Target, the bacterial copper chaperone CopZ: MGERKMVTLNITGMTCVACSNRIEKVLNKMDGVEANVNLAMEKATVQYDPAKQSIVDIQAKIEHLGYGVATEKVTLDIESMTCAACAAGIEKGLARMEGGQRVN

Starting design, a 78-residue minibinder: DMLVTLRVAGRTVDLVAQEEQPDRDVVPTPRGTLELVVFRRDGRNYLRLTQNGRTATFEISLYFTEARANGFIVRRNN

Modelled complex:
Amino acid sequence: MGERKMVTLNITGMTCVACSNRIEKVLNKMDGVEANVNLAMEKATVQYDPAKQSIVDIQAKIEHLGYGVATEKVTLDIESMTCAACAAGIEKGLARMEGGQRVN
Amino acid sequence: DMLVTLRVAGRTVDLVAQEEQPDRDVVPTPRGTLELVVFRRDGRNYLRLTQNGRTATFEISLYFTEARANGFIVRRNN
Repeated sequence: MGERKMVTLNITGMTCVACSNRIEKVLNKMDGVEANVNLAMEKATVQYDPAKQSIVDIQAKIEHLGYGVATEKVTLDIESMTCAACAAGIEKGLARMEGGQRVN
Repeated sequence: DMLVTLRVAGRTVDLVAQEEQPDRDVVPTPRGTLELVVFRRDGRNYLRLTQNGRTATFEISLYFTEARANGFIVRRNN
């Protein structure tokens, strides 16, 4: 159940069947990857073994072929407080702070 | 789907929030092993953190800035 991951990528720049076939062929050559590329939907459905490939590797391969991947991206910094701080109640409640927007 | 890059304890982890299945990893930290789970449910993306029996779930988006819950702090870095 957790051996393979599946992801759907939005692909930009696919204008014809030759484009979609090339992407599909190249991705299927990657070790541990099975891909289907749908031209009309502008999507690639990719199953992969995370021990052999990462999603970053798959995206990079598509971009190397000259196509774009239109995937939302965020980078998050994570910190955790000590148990003593939690016990003292120093961290309290929801903090909606600066930056213009609250959590959606 | 959303590609989520998580920076914690000097490490970087790339996970994908998607509806088909949760994506997870574990990271050793000075404060204990941290489990990281990202998932998408009903069109919304989430990050769940577990460490030392504490769990917190955060809704994340392109408009996310900062949130704190249950001893965790999550800040957007870009």

The site centred on the target strand from Glu72 to Ser80, which the binder gripped along both edges, pairing its first strand with one and its last strand with the other. Binder Leu6, Val8 and Leu49 gathered around target Ile78, while the second strand reached the target helix at Ile55 and Val56. All structures and effects described here are a model's predictions, plausible but untested by experiment.

The first variant, V4Y/R68Y/G71V, was predicted to bind worse than the starting design, which remained the incumbent. Binder Val4 had rested on target Val74, Gly71 had made a backbone hydrogen bond with target Met81, and Arg68 had only grazed the target. The variant could not be placed reliably. Added bulk may have disturbed the strand pairing, but no single substitution could be blamed.

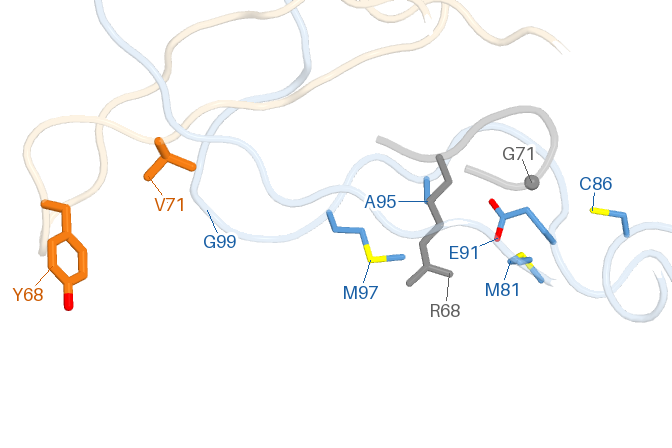
G71V and R68Y overlaid on the earlier pose near target Met81, Glu91 and Ala95, with old side chains gray, new ones orange and target residues blue. Dashes in these pictures mark polar contacts in a single prediction; only those that persist from model to model count as bonds in the text.

For L6M, the predicted binding was unchanged, and the incumbent stayed. Methionine lay against target Leu76 and Ile78 just as leucine had, suggesting that this hydrophobic patch accepted a more flexible chain of similar size.

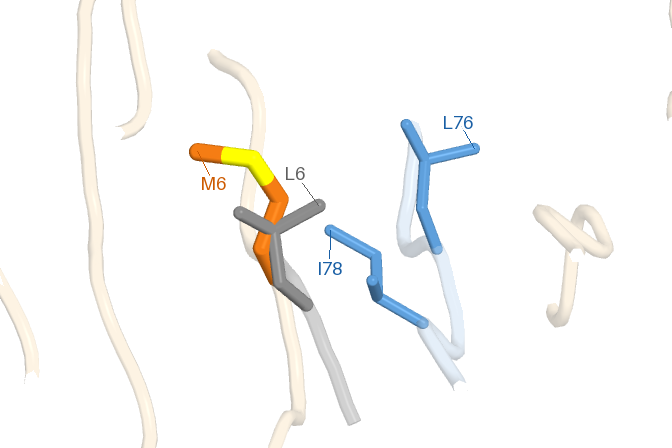
L6M beside target Leu76 and Ile78.

Carrying L6I/Q18D/Y63R, the binder was expected to bind like the incumbent, which was kept. Isoleucine also covered target Leu76 and Ile78, so branching seemed to matter little there. Binder Gln18 had only brushed target residues 6 to 8, and neither the new Asp18 nor either residue at 63 made lasting contact.

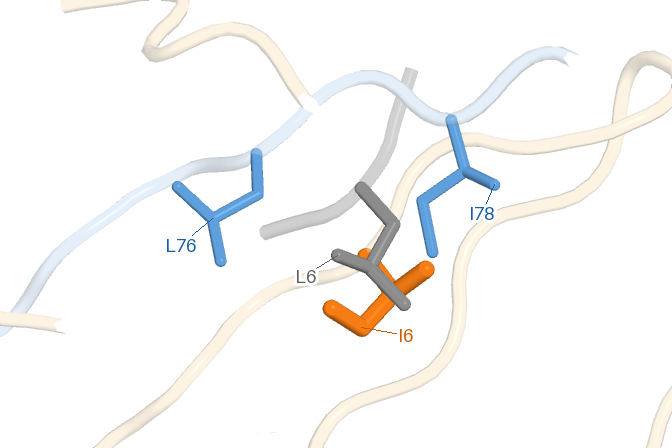
L6I beside target Leu76 and Ile78.

Against the incumbent, R7K/R31Y was modelled as binding equally well and was not adopted. Lys7 kept the backbone bonds to target Leu76 and Ile78 but lost arginine's salt bridge to target Asp77. Tyr31 still touched target Thr82, without the hydrogen bond to the Ser80 backbone. Neither lost interaction appeared essential, although a new hydrogen bond from binder Asn77 to target Asp77 may have compensated.

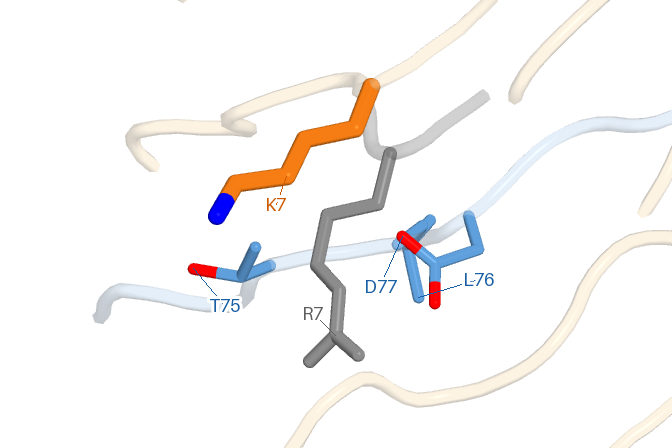
R7K with target Thr75, Leu76 and Asp77.

V4A/R7I/R68M left the predicted binding unchanged and was set aside. Ala4 scarcely reached target Val74, whereas Met68 found target Met81. Ile7 traded the salt bridge for packing against target Asp77 and preserved the backbone bonds. Position 7 thus seemed to contribute more through its main chain than through its charge.

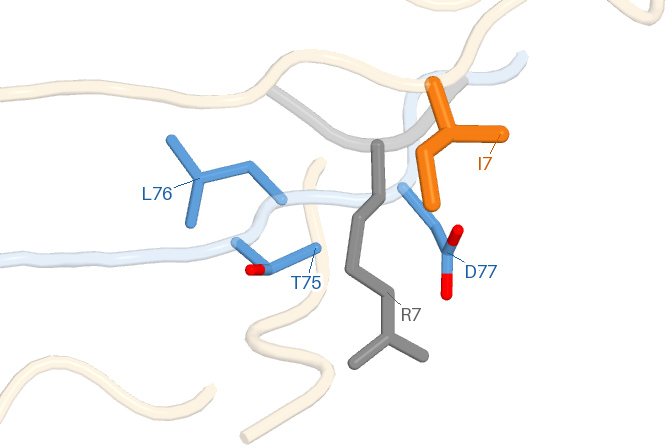
R7I with target Thr75, Leu76 and Asp77.

With V16N/F72A, the binder was predicted to bind worse than the incumbent, and no dependable pose emerged. Binder Val16 had leaned on target Ile55, and Phe72 on target Ser80. A polar amide is a poor partner for isoleucine, and alanine leaves most of a ring's space empty, so either substitution could have been responsible. Both were dropped.

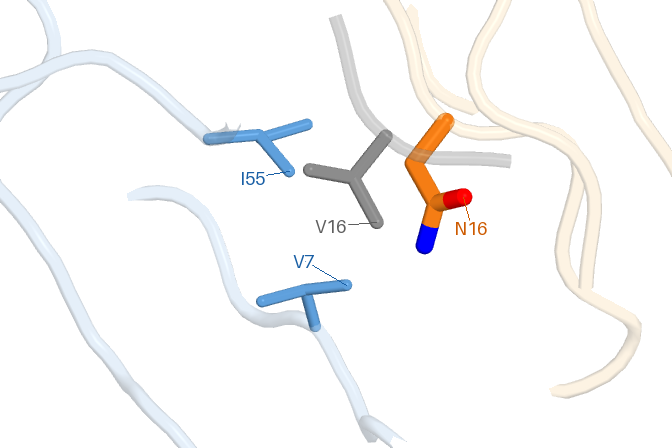
V16N near target Val7 and Ile55.

Compared with the incumbent, F64V/R75Y was expected to bind equally well and did not replace it. The smaller Val64 left target Leu76 and touched target Arg96 instead. Tyr75 held the backbone bond to target Asp77 and lay across Asp77 and Glu79, replacing the Glu79 salt bridge with packing at no apparent net cost.

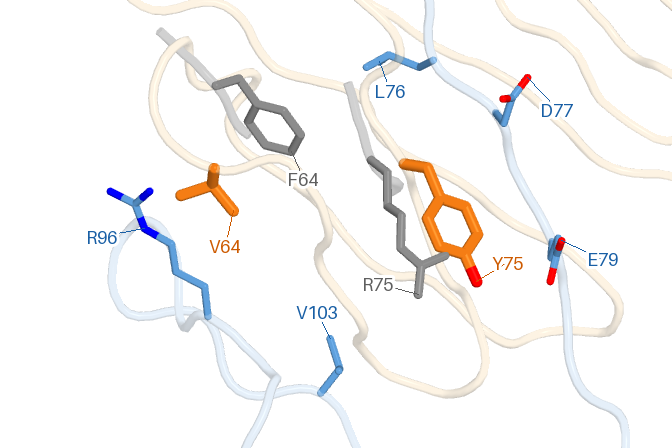
R75Y and F64V among target Leu76, Asp77, Glu79 and Arg96.

The prediction for M2F was no change in binding, so methionine stayed. The ring contacted target Glu72 and Val74, the same residues methionine had covered, and its greater size apparently bought nothing.

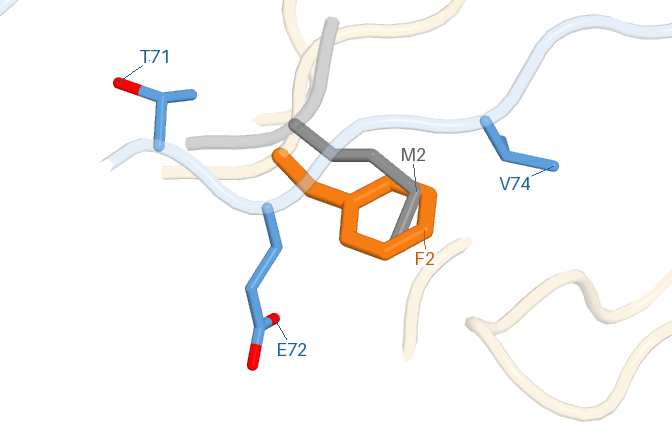
M2F alongside target Thr71, Glu72 and Val74.

Bearing T65L, the binder was modelled as matching the incumbent, which stood. Thr65 had only skimmed target residues 97 to 99, and leucine made no persistent contact, so the added hydrophobic surface had no partner.

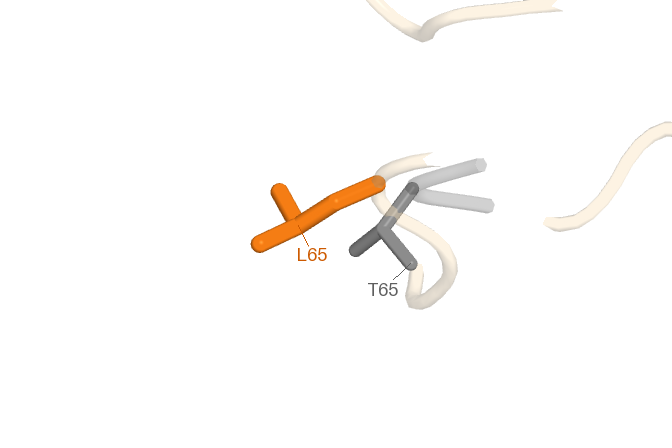
T65L with the old binder overlaid on the new pose and no target residue near enough to draw.

Relative to the incumbent, S61P/A69I was predicted to bind about as well and was not retained. Pro61 settled on target Val74, which serine had hardly reached, while Ile69 lost alanine's marginal contact with target Glu91. The pose shifted, with binder Leu62 meeting target Leu76 as Phe64 and Arg76 left it. Gains and losses presumably cancelled.

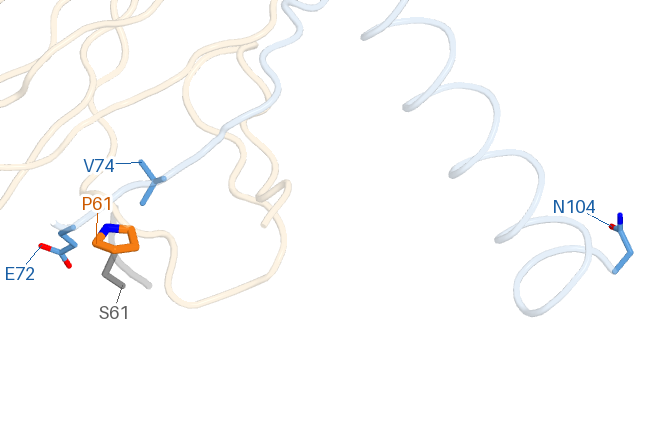
S61P near target Glu72, Val74 and Asn104.

For L62A/I73V, computed binding was again unchanged, and the incumbent held. Ala62 gave up leucine's contact with target Glu72, a carboxylate with little to offer a hydrophobic group. Val73 maintained the backbone pairing with target Glu79, as one would expect of another strand-favouring residue.

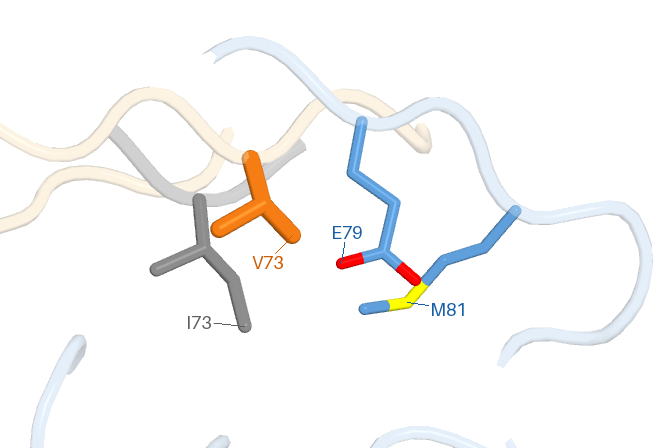
I73V beside target Glu79 and Met81.

Carrying V16W/G71N, the binder was predicted to bind far better, and this variant became the incumbent. Where valine had touched only target Ile55, Trp16 spread across target Val7, Leu9, Ile55, Gln59 and Thr71, a largely hydrophobic surface between sheet and helix that suits a broad indole. Binder Gln18 and Gln21 gained hydrogen bonds to the target backbone at Thr8 and Met6, and the backbone of binder Asp1 bonded to target Thr71. Asn71 simply kept glycine's backbone bond to target Met81. The contacts pointed to tryptophan, although the substitutions were not tested separately.

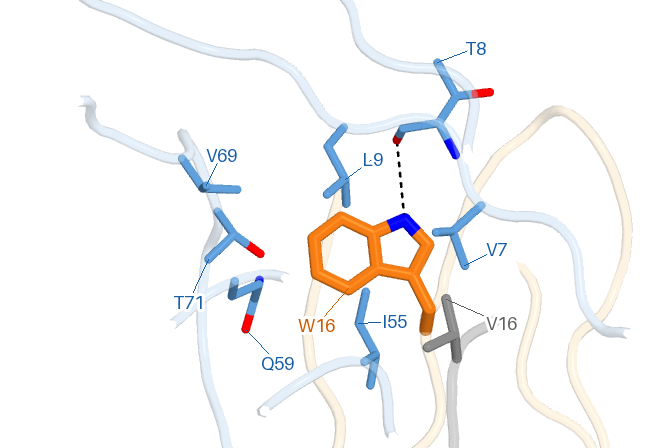
V16W among target Val7, Leu9, Ile55, Gln59 and Thr71.

Against this incumbent, L3R/W16V was predicted to bind far worse and was discarded. Arg3 preserved the backbone bonds to target Glu72 and Val74 and added contact with Thr71, but Val16 only grazed target Val7. The pose moved, and binder Asp1, Asp14 and Gln21 lost their contacts with target Thr71, Val56 and Met6, respectively. Since Asn71 was still present, this strengthened the case for tryptophan, though Arg3 may have shared the blame.

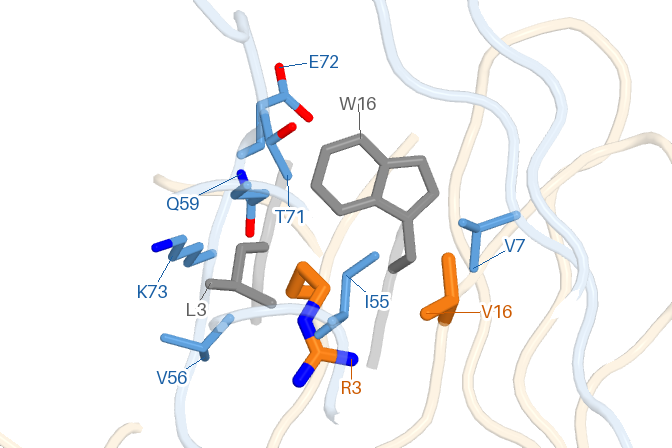
L3R and W16V with target Val7, Ile55, Gln59, Glu72 and Lys73.

D14Y improved the predicted binding and was carried forward. Both residues contacted target Val56, but an aromatic ring can cover a valine without the cost of stripping water from a carboxylate, which probably explained the gain. Elsewhere, the backbone of binder Leu3 gained a hydrogen bond to target Thr71, and binder Arg7 lost its packing on target Asp77.

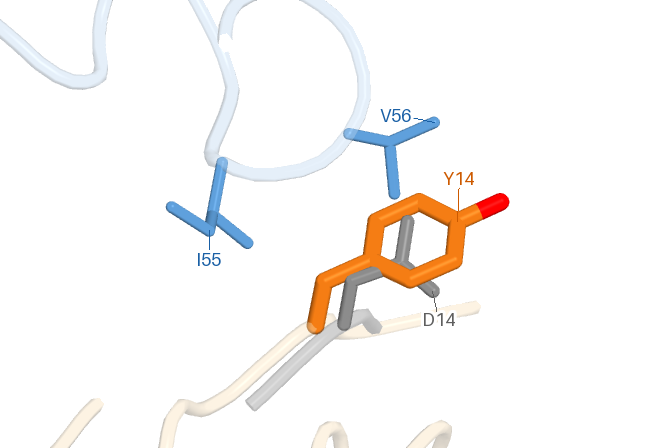
D14Y beside target Ile55 and Val56.

With F64M, the binder was expected to bind like the incumbent, so phenylalanine remained. The ring had packed against target Leu76 and Gln101, whereas methionine made only glancing contact with Leu76 and Met97. Binder Trp16 also lost target Gln59, and Gln21 its bond to target Met6, without evident penalty.

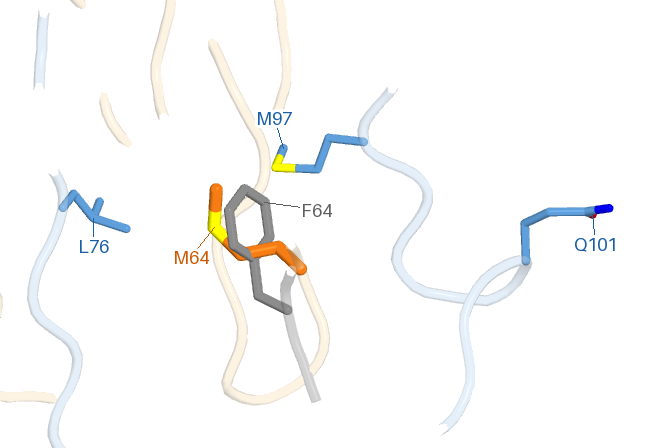
F64M near target Leu76, Met97 and Gln101.

Versus the incumbent, V8I/R24E was modelled as binding far worse and was rejected. Binder Val8 had packed against target Ile78, and the backbone of Arg24 had bonded to target Lys5. Isoleucine might have crowded the hydrophobic cluster, or the charge reversal might have unsettled the binder, but with no reliable pose the cause remained open.

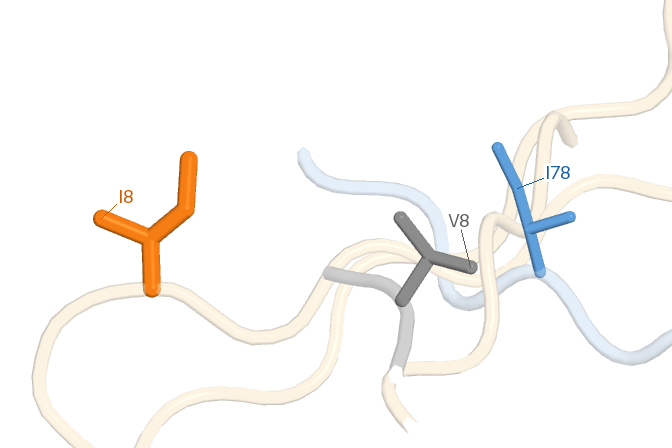
V8I overlaid on the earlier pose beside target Ile78.

The prediction for D1P/N77Q was improved binding, and it became the incumbent. Pro1 kept the backbone bonds to target Thr71 and Glu72. Gln77 kept the pairing with target Thr75 but lost asparagine's hydrogen bond to target Asp77. Binder Arg40 formed a salt bridge with target Glu72, and Arg7 regained its packing on Asp77. Removing an acid near Glu72 may have helped, but neither substitution was isolated.

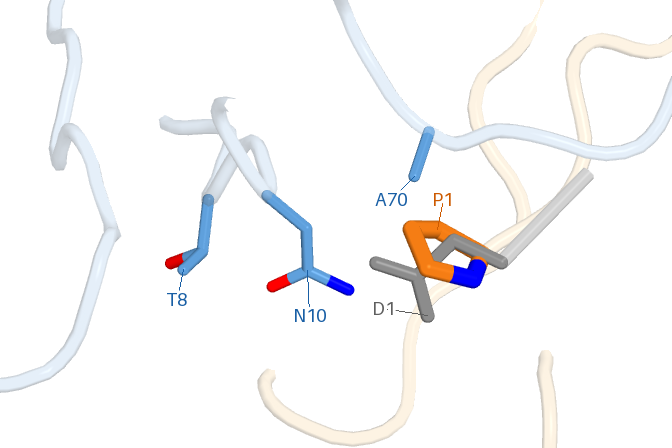
D1P near target Thr8, Asn10 and Ala70.

Carrying R75L, the binder was predicted to match the incumbent, which was retained. Arginine's salt bridge to target Glu79 and backbone bond to Asp77 both disappeared as the pose shifted, and leucine nestled against target Met81 and Met97. Binder Leu49 also left target Ile78, while Ile60 and Ile73 reached target Val74. New hydrophobic contacts may have offset the losses.

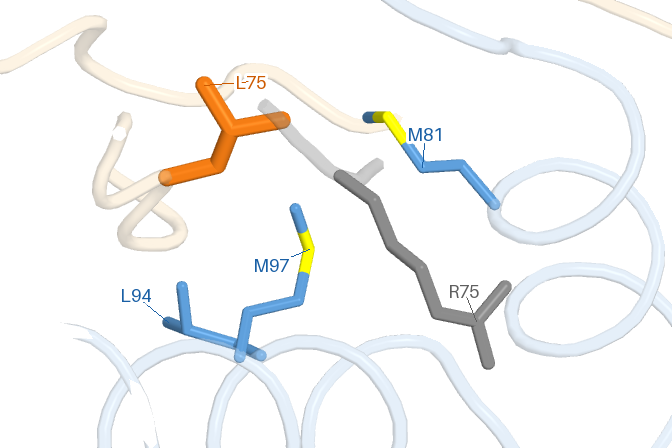
R75L with the old binder overlaid on the new pose, near target Met81, Leu94 and Met97.

Compared with the incumbent, Q21E/L34F/L62R was predicted to bind better and was adopted. Phe34 packed against target Ile78, which leucine had scarcely reached, plausibly filling out that hydrophobic cluster. Glu21 exchanged a hydrogen bond to the target Met6 backbone for packing on that residue, and Arg62 lost leucine's contact with target Glu72. Binder Ile60 also gained target Val74, and Asn78 bonded to the target Thr75 backbone. The credit could not be divided among the substitutions.

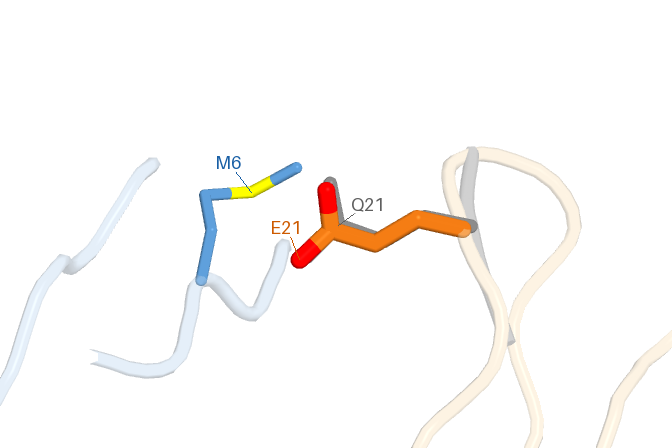
Q21E beside target Met6.

That variant was the best overall, combining D1P/D14Y/V16W/Q21E/L34F/L62R/G71N/N77Q. It had a confidently modelled interface and was predicted to bind far better than the starting design.

Final design: PMLVTLRVAGRTVYLWAQEEEPDRDVVPTPRGTFELVVFRRDGRNYLRLTQNGRTATFEISRYFTEARANNFIVRRQN

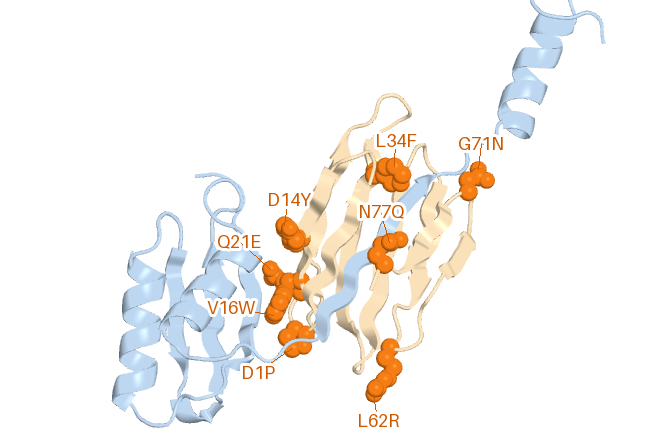
The final complex, with the target pale blue, the binder pale orange and side chains that differ from the start shown as orange spheres.

Taken together, the predictions favoured a binder that paired with both edges of the target strand, through binder residues 1 to 7 and 71 to 77, and added aromatic packing against the helix. The strongest indications were for tryptophan at 16, spanning target Val7, Leu9 and Ile55, and tyrosine in place of aspartate at 14, over target Val56. Around target Leu76 and Ile78, the favoured design had hydrophobic residues at 6, 8, 34 and 49, with leucine, isoleucine or methionine all serving at 6.

The salt bridges from binder positions 7 and 75 appeared dispensable, and substitutions at 2 and in the loop from 61 to 65 showed no clear benefit of their own. The main thing to avoid was a small or polar residue at 16. V4Y/R68Y/G71V and V8I/R24E also warranted caution, as did L3R and F72A, although these substitutions were only ever predicted to weaken binding in combination.